Designing a minibinder for a plant mitogen-activated protein kinase

The target is a mitogen-activated protein kinase from Mesangiospermae.

Target sequence: MATLVEPPDGIRHRGKHYYSMWQTLFEVDTKYVPIKPIGRGAYGIVCSSINRVTNEKVAIKKINNVFENRIDALRTLRELKLLRHIRHENVIALKDVMMPIHRTSFKDVYFVYELMDTDLHQIIKSSQPLSSDHCKYFLFQLLRGLKYLHSANILHRDLKPGNLLINANCDLKYILGWPEPVEVLANS

Starting binder: MTKEELVKKMNEIVEEKAGGAPKLRRRLLRAAEKVAEAPLDEVEKVFYLELIKVFMAVADDPEANDEVEEILVDVIFEFLKLYNKYADDNQ

Co-folded model of the target and the binder:
Amino acid sequence: MATLVEPPDGIRHRGKHYYSMWQTLFEVDTKYVPIKPIGRGAYGIVCSSINRVTNEKVAIKKINNVFENRIDALRTLRELKLLRHIRHENVIALKDVMMPIHRTSFKDVYFVYELMDTDLHQIIKSSQPLSSDHCKYFLFQLLRGLKYLHSANILHRDLKPGNLLINANCDLKYILGWPEPVEVLANS
Amino acid sequence: MTKEELVKKMNEIVEEKAGGAPKLRRRLLRAAEKVAEAPLDEVEKVFYLELIKVFMAVADDPEANDEVEEILVDVIFEFLKLYNKYADDNQ
């Protein structure tokens, strides 16, 4: 669970509040109310949260030290550029970016995404049969998302069920990962 | 190294590496100007926040191509090397 805490220096900055989860500090805008951590990686932690102004569920990804090394900084820049310019109902949206104010955290950046409930891999793995109408609807959404990505020249995405996120309304959205960097780095 | 020397060297790096990217050059020079204006006890905060601002501005710019992105990251890492010397001198 995410726990409301005092800032490390005891000074609250206007419009921010502070949560601790898995021994990690989150400095976020007061409109976001973190709920619980939902993932962890080398970059940091992702938590579920709610935007109390819009009443929307979001995922907040904390990226520790965005400039830790050149390769990851460039990958993050290119991911941001991609996500900020893509707008389609079948592709996961970047909703917000938060920059920190507090001295101990001003190297970190927070990305806010729509929160989804599950992925297609989990649905396929379950014993519950899908109706023909559900399968048709998922396929339609997948093809619509792919058509959009192709028209935007985003062609080298790994299409696997784990990258197809699904919510309770059976909306399907493709999550973009970082491109495979082999050829880009070699050409420089 | 003084804050004034830090900013001077930042400007030199921008002219050396970003001279061919006019929009990026202007953004980086403005960032250096903000560092120059910062109170001494806020230089670190302003330095990192201004770098993140330029980073986000380039990410949001549809006209920024791969070359501009490479130049930005190169400049950021030169700025970080320079800042580390400044921070060591002003412990």

Every structure and binding effect described here is a computational prediction, not a measurement.

The first variant tries Lys3→Leu, and predicted binding rises sharply. Neither side chain at this helix 1 position keeps a contact with the target. Elsewhere, binder Glu44 gains a salt bridge to target Lys107 and binder Met56 meets target Met99, while binder Pro62 leaves target His85. Any effect is presumably indirect, and the contacts do not show how it arises. Leu3 is carried forward.

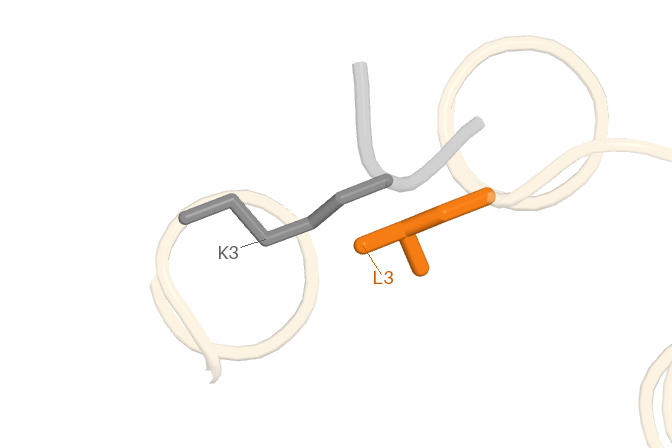
Lys3→Leu, with the old side chain gray and the new one orange; target residues, blue in close-ups, are too distant to appear here. Each close-up shows one of several predicted models, with close polar atoms joined by dashes; the text goes by what most predictions agree on, which may be fewer bonds.

With Asp74→Arg, modelled binding goes down steeply. Asp74, in helix 4, forms a salt bridge with target Arg70, whereas the variant cannot be placed reliably on the target. The likely cause is repulsion between facing arginines. Asp74 stays.

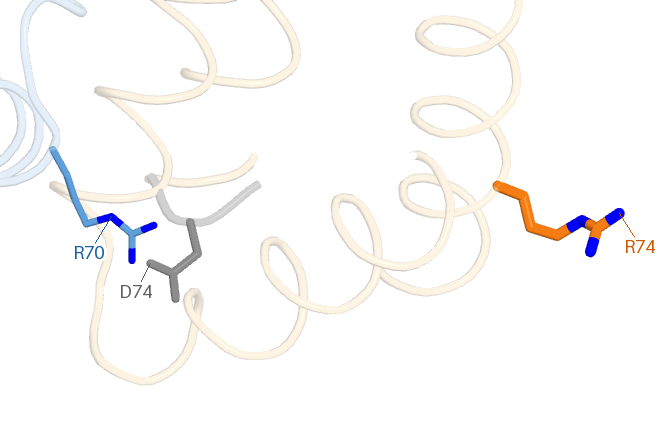
Asp74→Arg beside target Arg70, with the variant laid onto the earlier pose.

Together, Leu49→Met and Ala64→Trp are predicted to destabilize the complex greatly. In helix 3, Leu49 only grazes target Met99, while methionine rests against target Ile101. Loop residue 64 keeps its backbone hydrogen bond to target Lys81, but binder Asp66 loses one to target Arg78. The bulky tryptophan may disturb the loop, though either change could be responsible. Both are dropped.

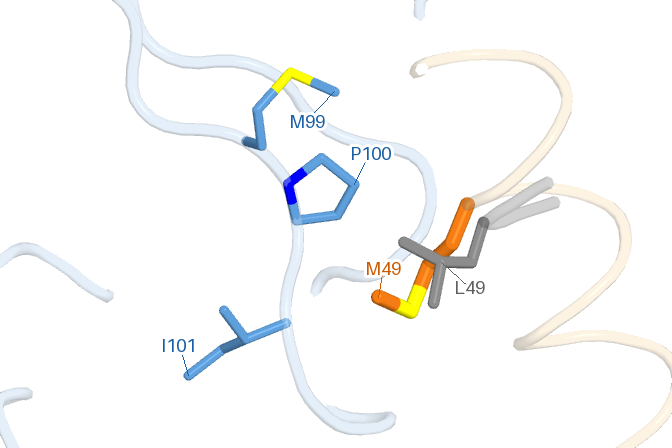
Leu49→Met with target Met99, Pro100 and Ile101.

Ile76→Phe leaves the design a much weaker binder in the prediction. Ile76, in helix 4, lies against target Phe67, and with phenylalanine no dependable binding arrangement emerges. Both side chains are hydrophobic, so the trouble is probably the size or shape of the ring. Ile76 is retained.

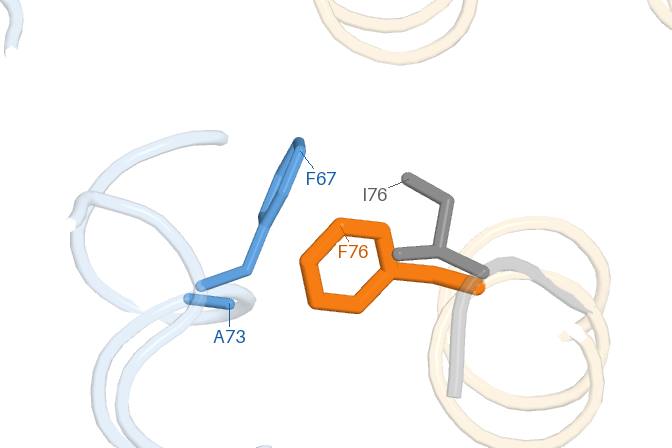
Ile76→Phe near target Phe67 and Ala73, with the variant laid onto the earlier pose.

Carrying Leu49→Glu and Ala64→Thr, the modelled complex appears more stable than the running best. Glu49 contacts target Ile101 in place of leucine's glancing touch on Met99, and Thr64 adds a hydrogen bond to target Lys81 alongside the backbone one. Binder Glu44 and Tyr48 also shift from target Lys107 toward the loop spanning Ile101 to Arg103. Polar side chains may suit these charged surroundings, but the credit cannot be divided. Both changes are kept.

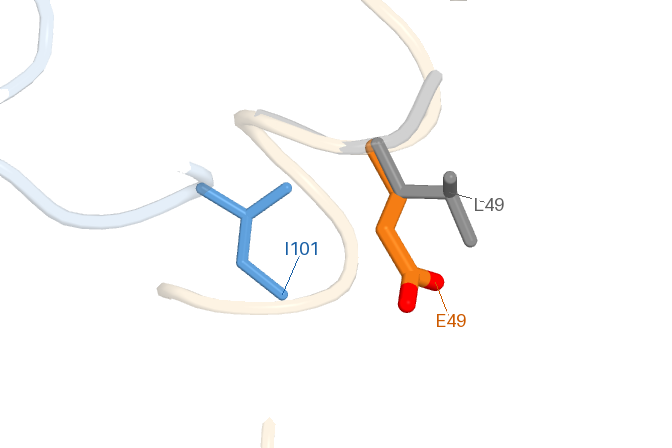
Leu49→Glu beside target Ile101, with the old binder laid onto the new pose.

The next variant tries Glu49→Leu with Val73→Asp, and computed binding drops heavily. Glu49 touches target Ile101, and Val73, in helix 4, nestles among target Arg70, Ala73 and Leu74; the variant has no trustworthy placement. Earlier designs dock with Leu49, so a charge pushed into the largely nonpolar site at 73 is the likelier culprit. Neither change is kept.

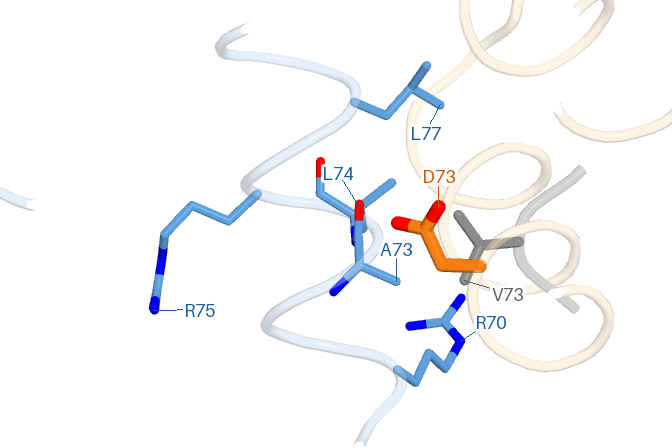
Val73→Asp among target Arg70, Ala73, Leu74 and Leu77, with the variant laid onto the earlier pose.

With Tyr48→Phe and Thr64→Ala, predicted binding stays about level. In helix 3, phenylalanine covers the same target residues as tyrosine: Ile101, His102, Arg103 and Phe106. Ala64 keeps only the backbone hydrogen bond to target Lys81. Neither hydroxyl seems essential, unless their effects cancel. The running best is unchanged.

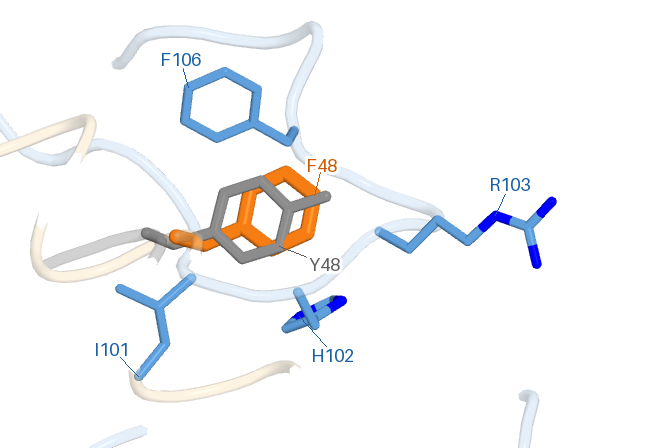
Tyr48→Phe against target Ile101, His102, Arg103 and Phe106.

The computed outcome of Ile52→Tyr is a complex of much the same stability. This helix 3 position stays on target Met99 and trades target Phe106 for Ile101, so one hydrophobic contact plausibly replaces another. Ile52 remains.

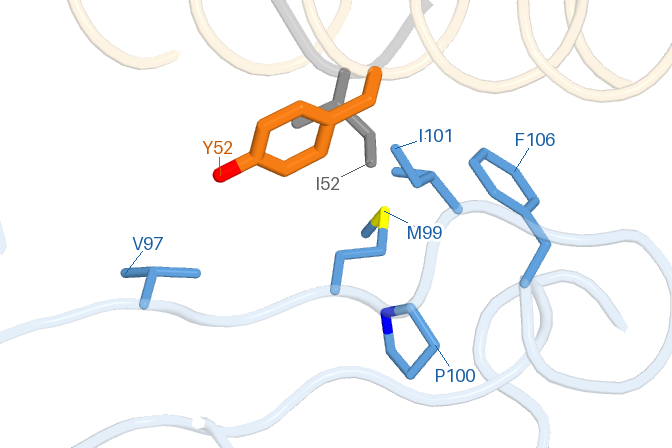
Ile52→Tyr with target Met99, Ile101, Phe106 and their neighbours.

Tyr48→Met with Ala87→Asp leaves a weaker predicted binder. Met48 reaches only target Ser105, giving up the ring's broad contact with that loop. In helix 4, Ala87 touches target Arg103 but aspartate does not, despite its complementary charge, and binder Asn84 and Asp88 lose contacts with that arginine too. Either loss could explain the decline, and both changes are discarded.

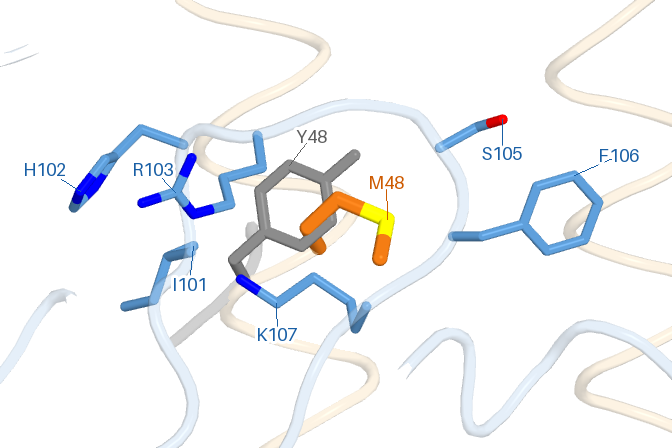
Tyr48→Met beside target Ile101, His102, Arg103, Ser105 and Phe106.

Carrying Phe55→Ile and Phe77→Leu, the complex is computed to be more stable than the running best. Phe55, in helix 3, presses on target Phe67, Leu77, Leu80 and Met99, which isoleucine merely brushes. In helix 4, the binder's new Leu77 keeps target Phe67 and Arg70 but releases Glu68, Asn69 and Ala73. Meanwhile binder Ala59, Asp66 and Glu70 gain contacts with target Lys81, Arg78 and Arg70, respectively. Perhaps the smaller side chains let the helices settle better. Both are carried forward.

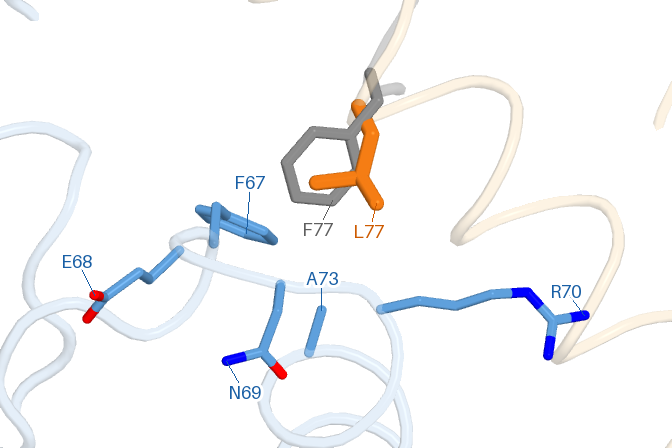
Phe77→Leu with target Phe67, Glu68, Asn69, Arg70 and Ala73.

Glu69→Tyr is tried, and modelled binding holds roughly steady. Glu69, in helix 4, touches target Leu77 and forms salt bridges with target Arg78 and Lys81. Tyrosine lies against the same residues without pairing charges, so its ring surface may make up the difference. Glu69 stays.

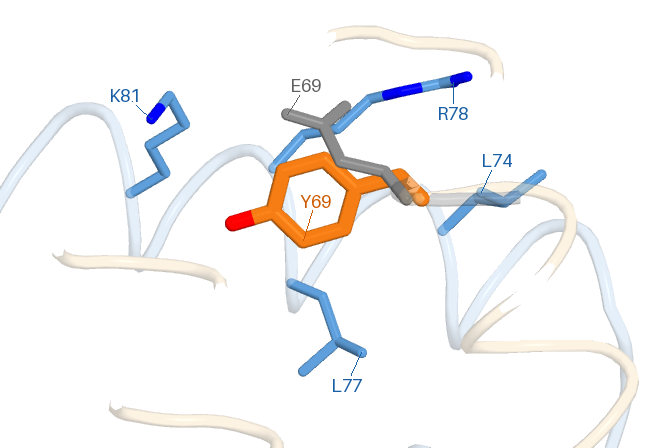
Glu69→Tyr among target Leu74, Leu77, Arg78 and Lys81.

With Gly20→Lys and Ile52→Tyr, predicted binding hardly moves. Loop position 20 makes no lasting target contact either way, and Tyr52 keeps target Met99 while losing Phe106. Position 52 again seems to tolerate a ring, but neither change is adopted.

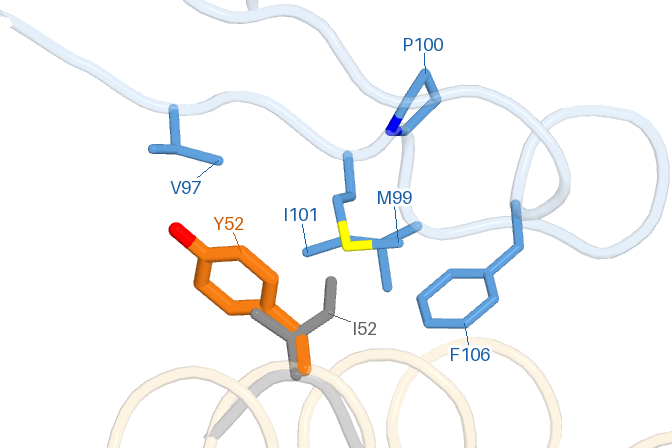
Ile52→Tyr near target Val97, Met99, Pro100, Ile101 and Phe106.

The modelled outcome of Leu72→Phe with Asp74→Leu, both in helix 4, is essentially unchanged stability. Phe72 touches target Leu77 more lightly than leucine does. Binder Leu74 lies along target Arg70, which loses its salt bridges to binder positions 70 and 74. Those bridges therefore look dispensable, suggesting that the earlier arginine at 74 suffers from its own charge or bulk. The running best stands.

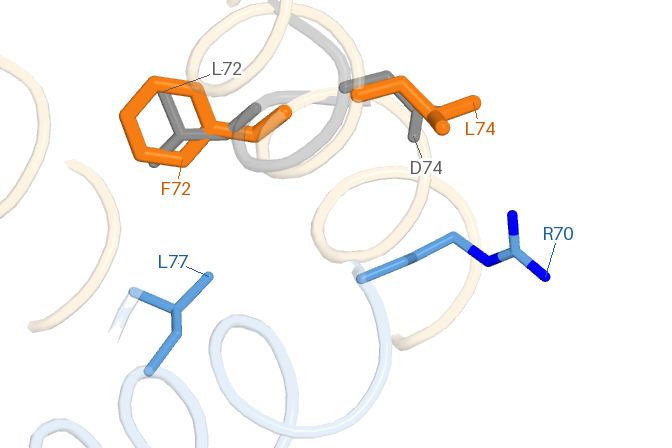
Asp74→Leu and Leu72→Phe with target Arg70 and Leu77.

Ala59→Gly leaves the design a weaker binder, by prediction. Ala59, in helix 3, sits against target Leu80 and Lys81 and makes a backbone hydrogen bond to target His85. Glycine only skims Lys81 and His85. Losing the methyl group probably costs packing and may loosen the helix, so alanine is retained.

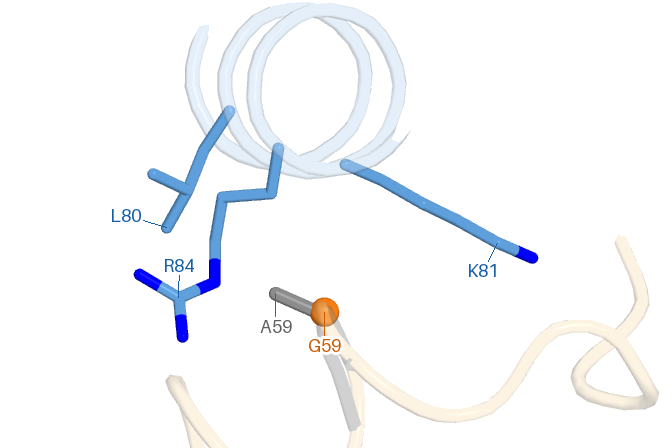
Ala59→Gly beside target Leu80, Lys81 and Arg84.

Carrying Tyr83→Phe and Asp88→Glu in helix 4, the predicted complex appears about as stable as the running best. Phe83 reaches target Arg103, where tyrosine has no steady contact, but Glu88 loses aspartate's salt bridge to that arginine, and binder Asn84 lets go of it as well. The gain may offset the losses. Neither change is kept.

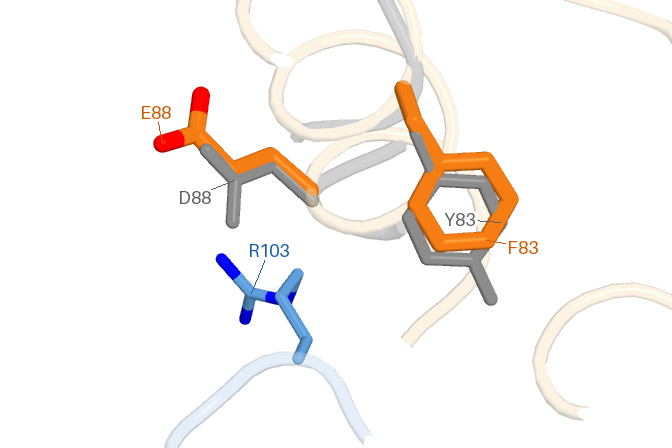
Tyr83→Phe and Asp88→Glu around target Arg103.

Another variant tries Glu69→Asp with Leu77→Pro, and computed binding is about the same. Asp69 preserves the salt bridges to target Arg78 and Lys81. Pro77 loses target Arg70 and scarcely reaches Phe67. Proline usually strains a helix, and the contacts do not explain why it is tolerated here. The pair is set aside.

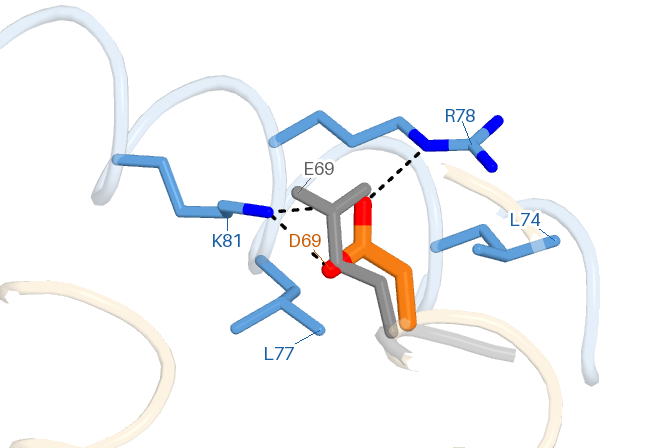
Glu69→Asp with target Leu74, Leu77, Arg78 and Lys81.

With Thr64→Asp and Glu69→Asp, predicted binding more or less stays put. Asp64 gives up threonine's hydrogen bonds to target Lys81, while Asp69 still pairs with target Arg78 and Lys81, which may be enough to hold this region. Neither change is carried forward.

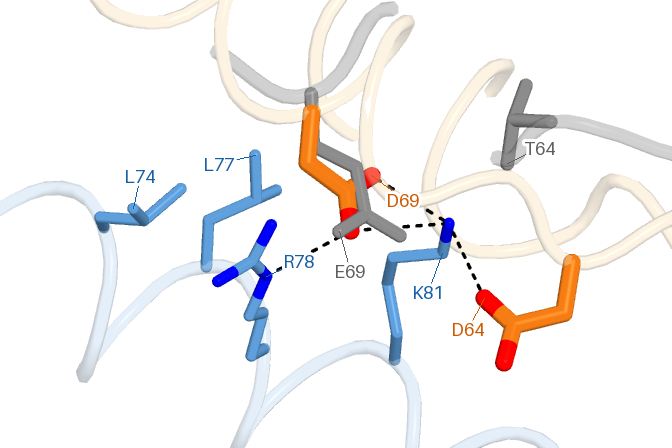
Glu69→Asp and Thr64→Asp near target Leu74, Leu77, Arg78 and Lys81.

The best design overall carries Lys3→Leu, Leu49→Glu, Phe55→Ile, Ala64→Thr and Phe77→Leu. It is predicted to bind far better than the starting binder, with a confidently modelled interface.

Final binder: MTLEELVKKMNEIVEEKAGGAPKLRRRLLRAAEKVAEAPLDEVEKVFYEELIKVIMAVADDPETNDEVEEILVDVILEFLKLYNKYADDNQ

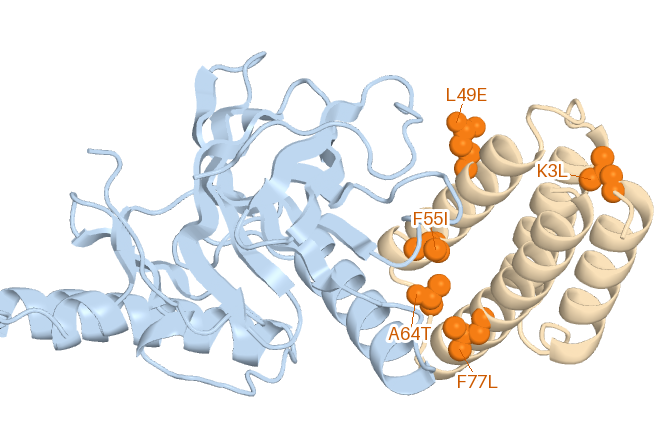
The whole final complex, with the target pale blue, the binder pale orange and side chains that differ from the start as orange spheres.

The predictions favor a binder whose helices 3 and 4 offer well-fitted hydrophobic side chains bordered by acidic ones. On helix 3, that means an aromatic ring at 48 for the target loop from Ile101 to Phe106, isoleucine or tyrosine at 52 for target Met99, and alanine at 59. On helix 4, it means Val73 near target Leu74, Ile76 on target Phe67, and Ala87 by target Arg103. Ile55 with Leu77 is favored over phenylalanines, and Glu49 with Thr64 over the starting residues, each as a pair. Leu3 is favored despite lying outside the interface.

Binder acids at 60, 66, 69, 70, 74 and 88 meet the target's arginines and Lys81, although the salt bridges tested at 69, 74 and 88 appear replaceable. The predictions argue against arginine at 74, phenylalanine at 76 and glycine at 59. With less certainty, since each comes with a second change, they also disfavor aspartate at 73, Met49 with Trp64, and Met48 with Asp87.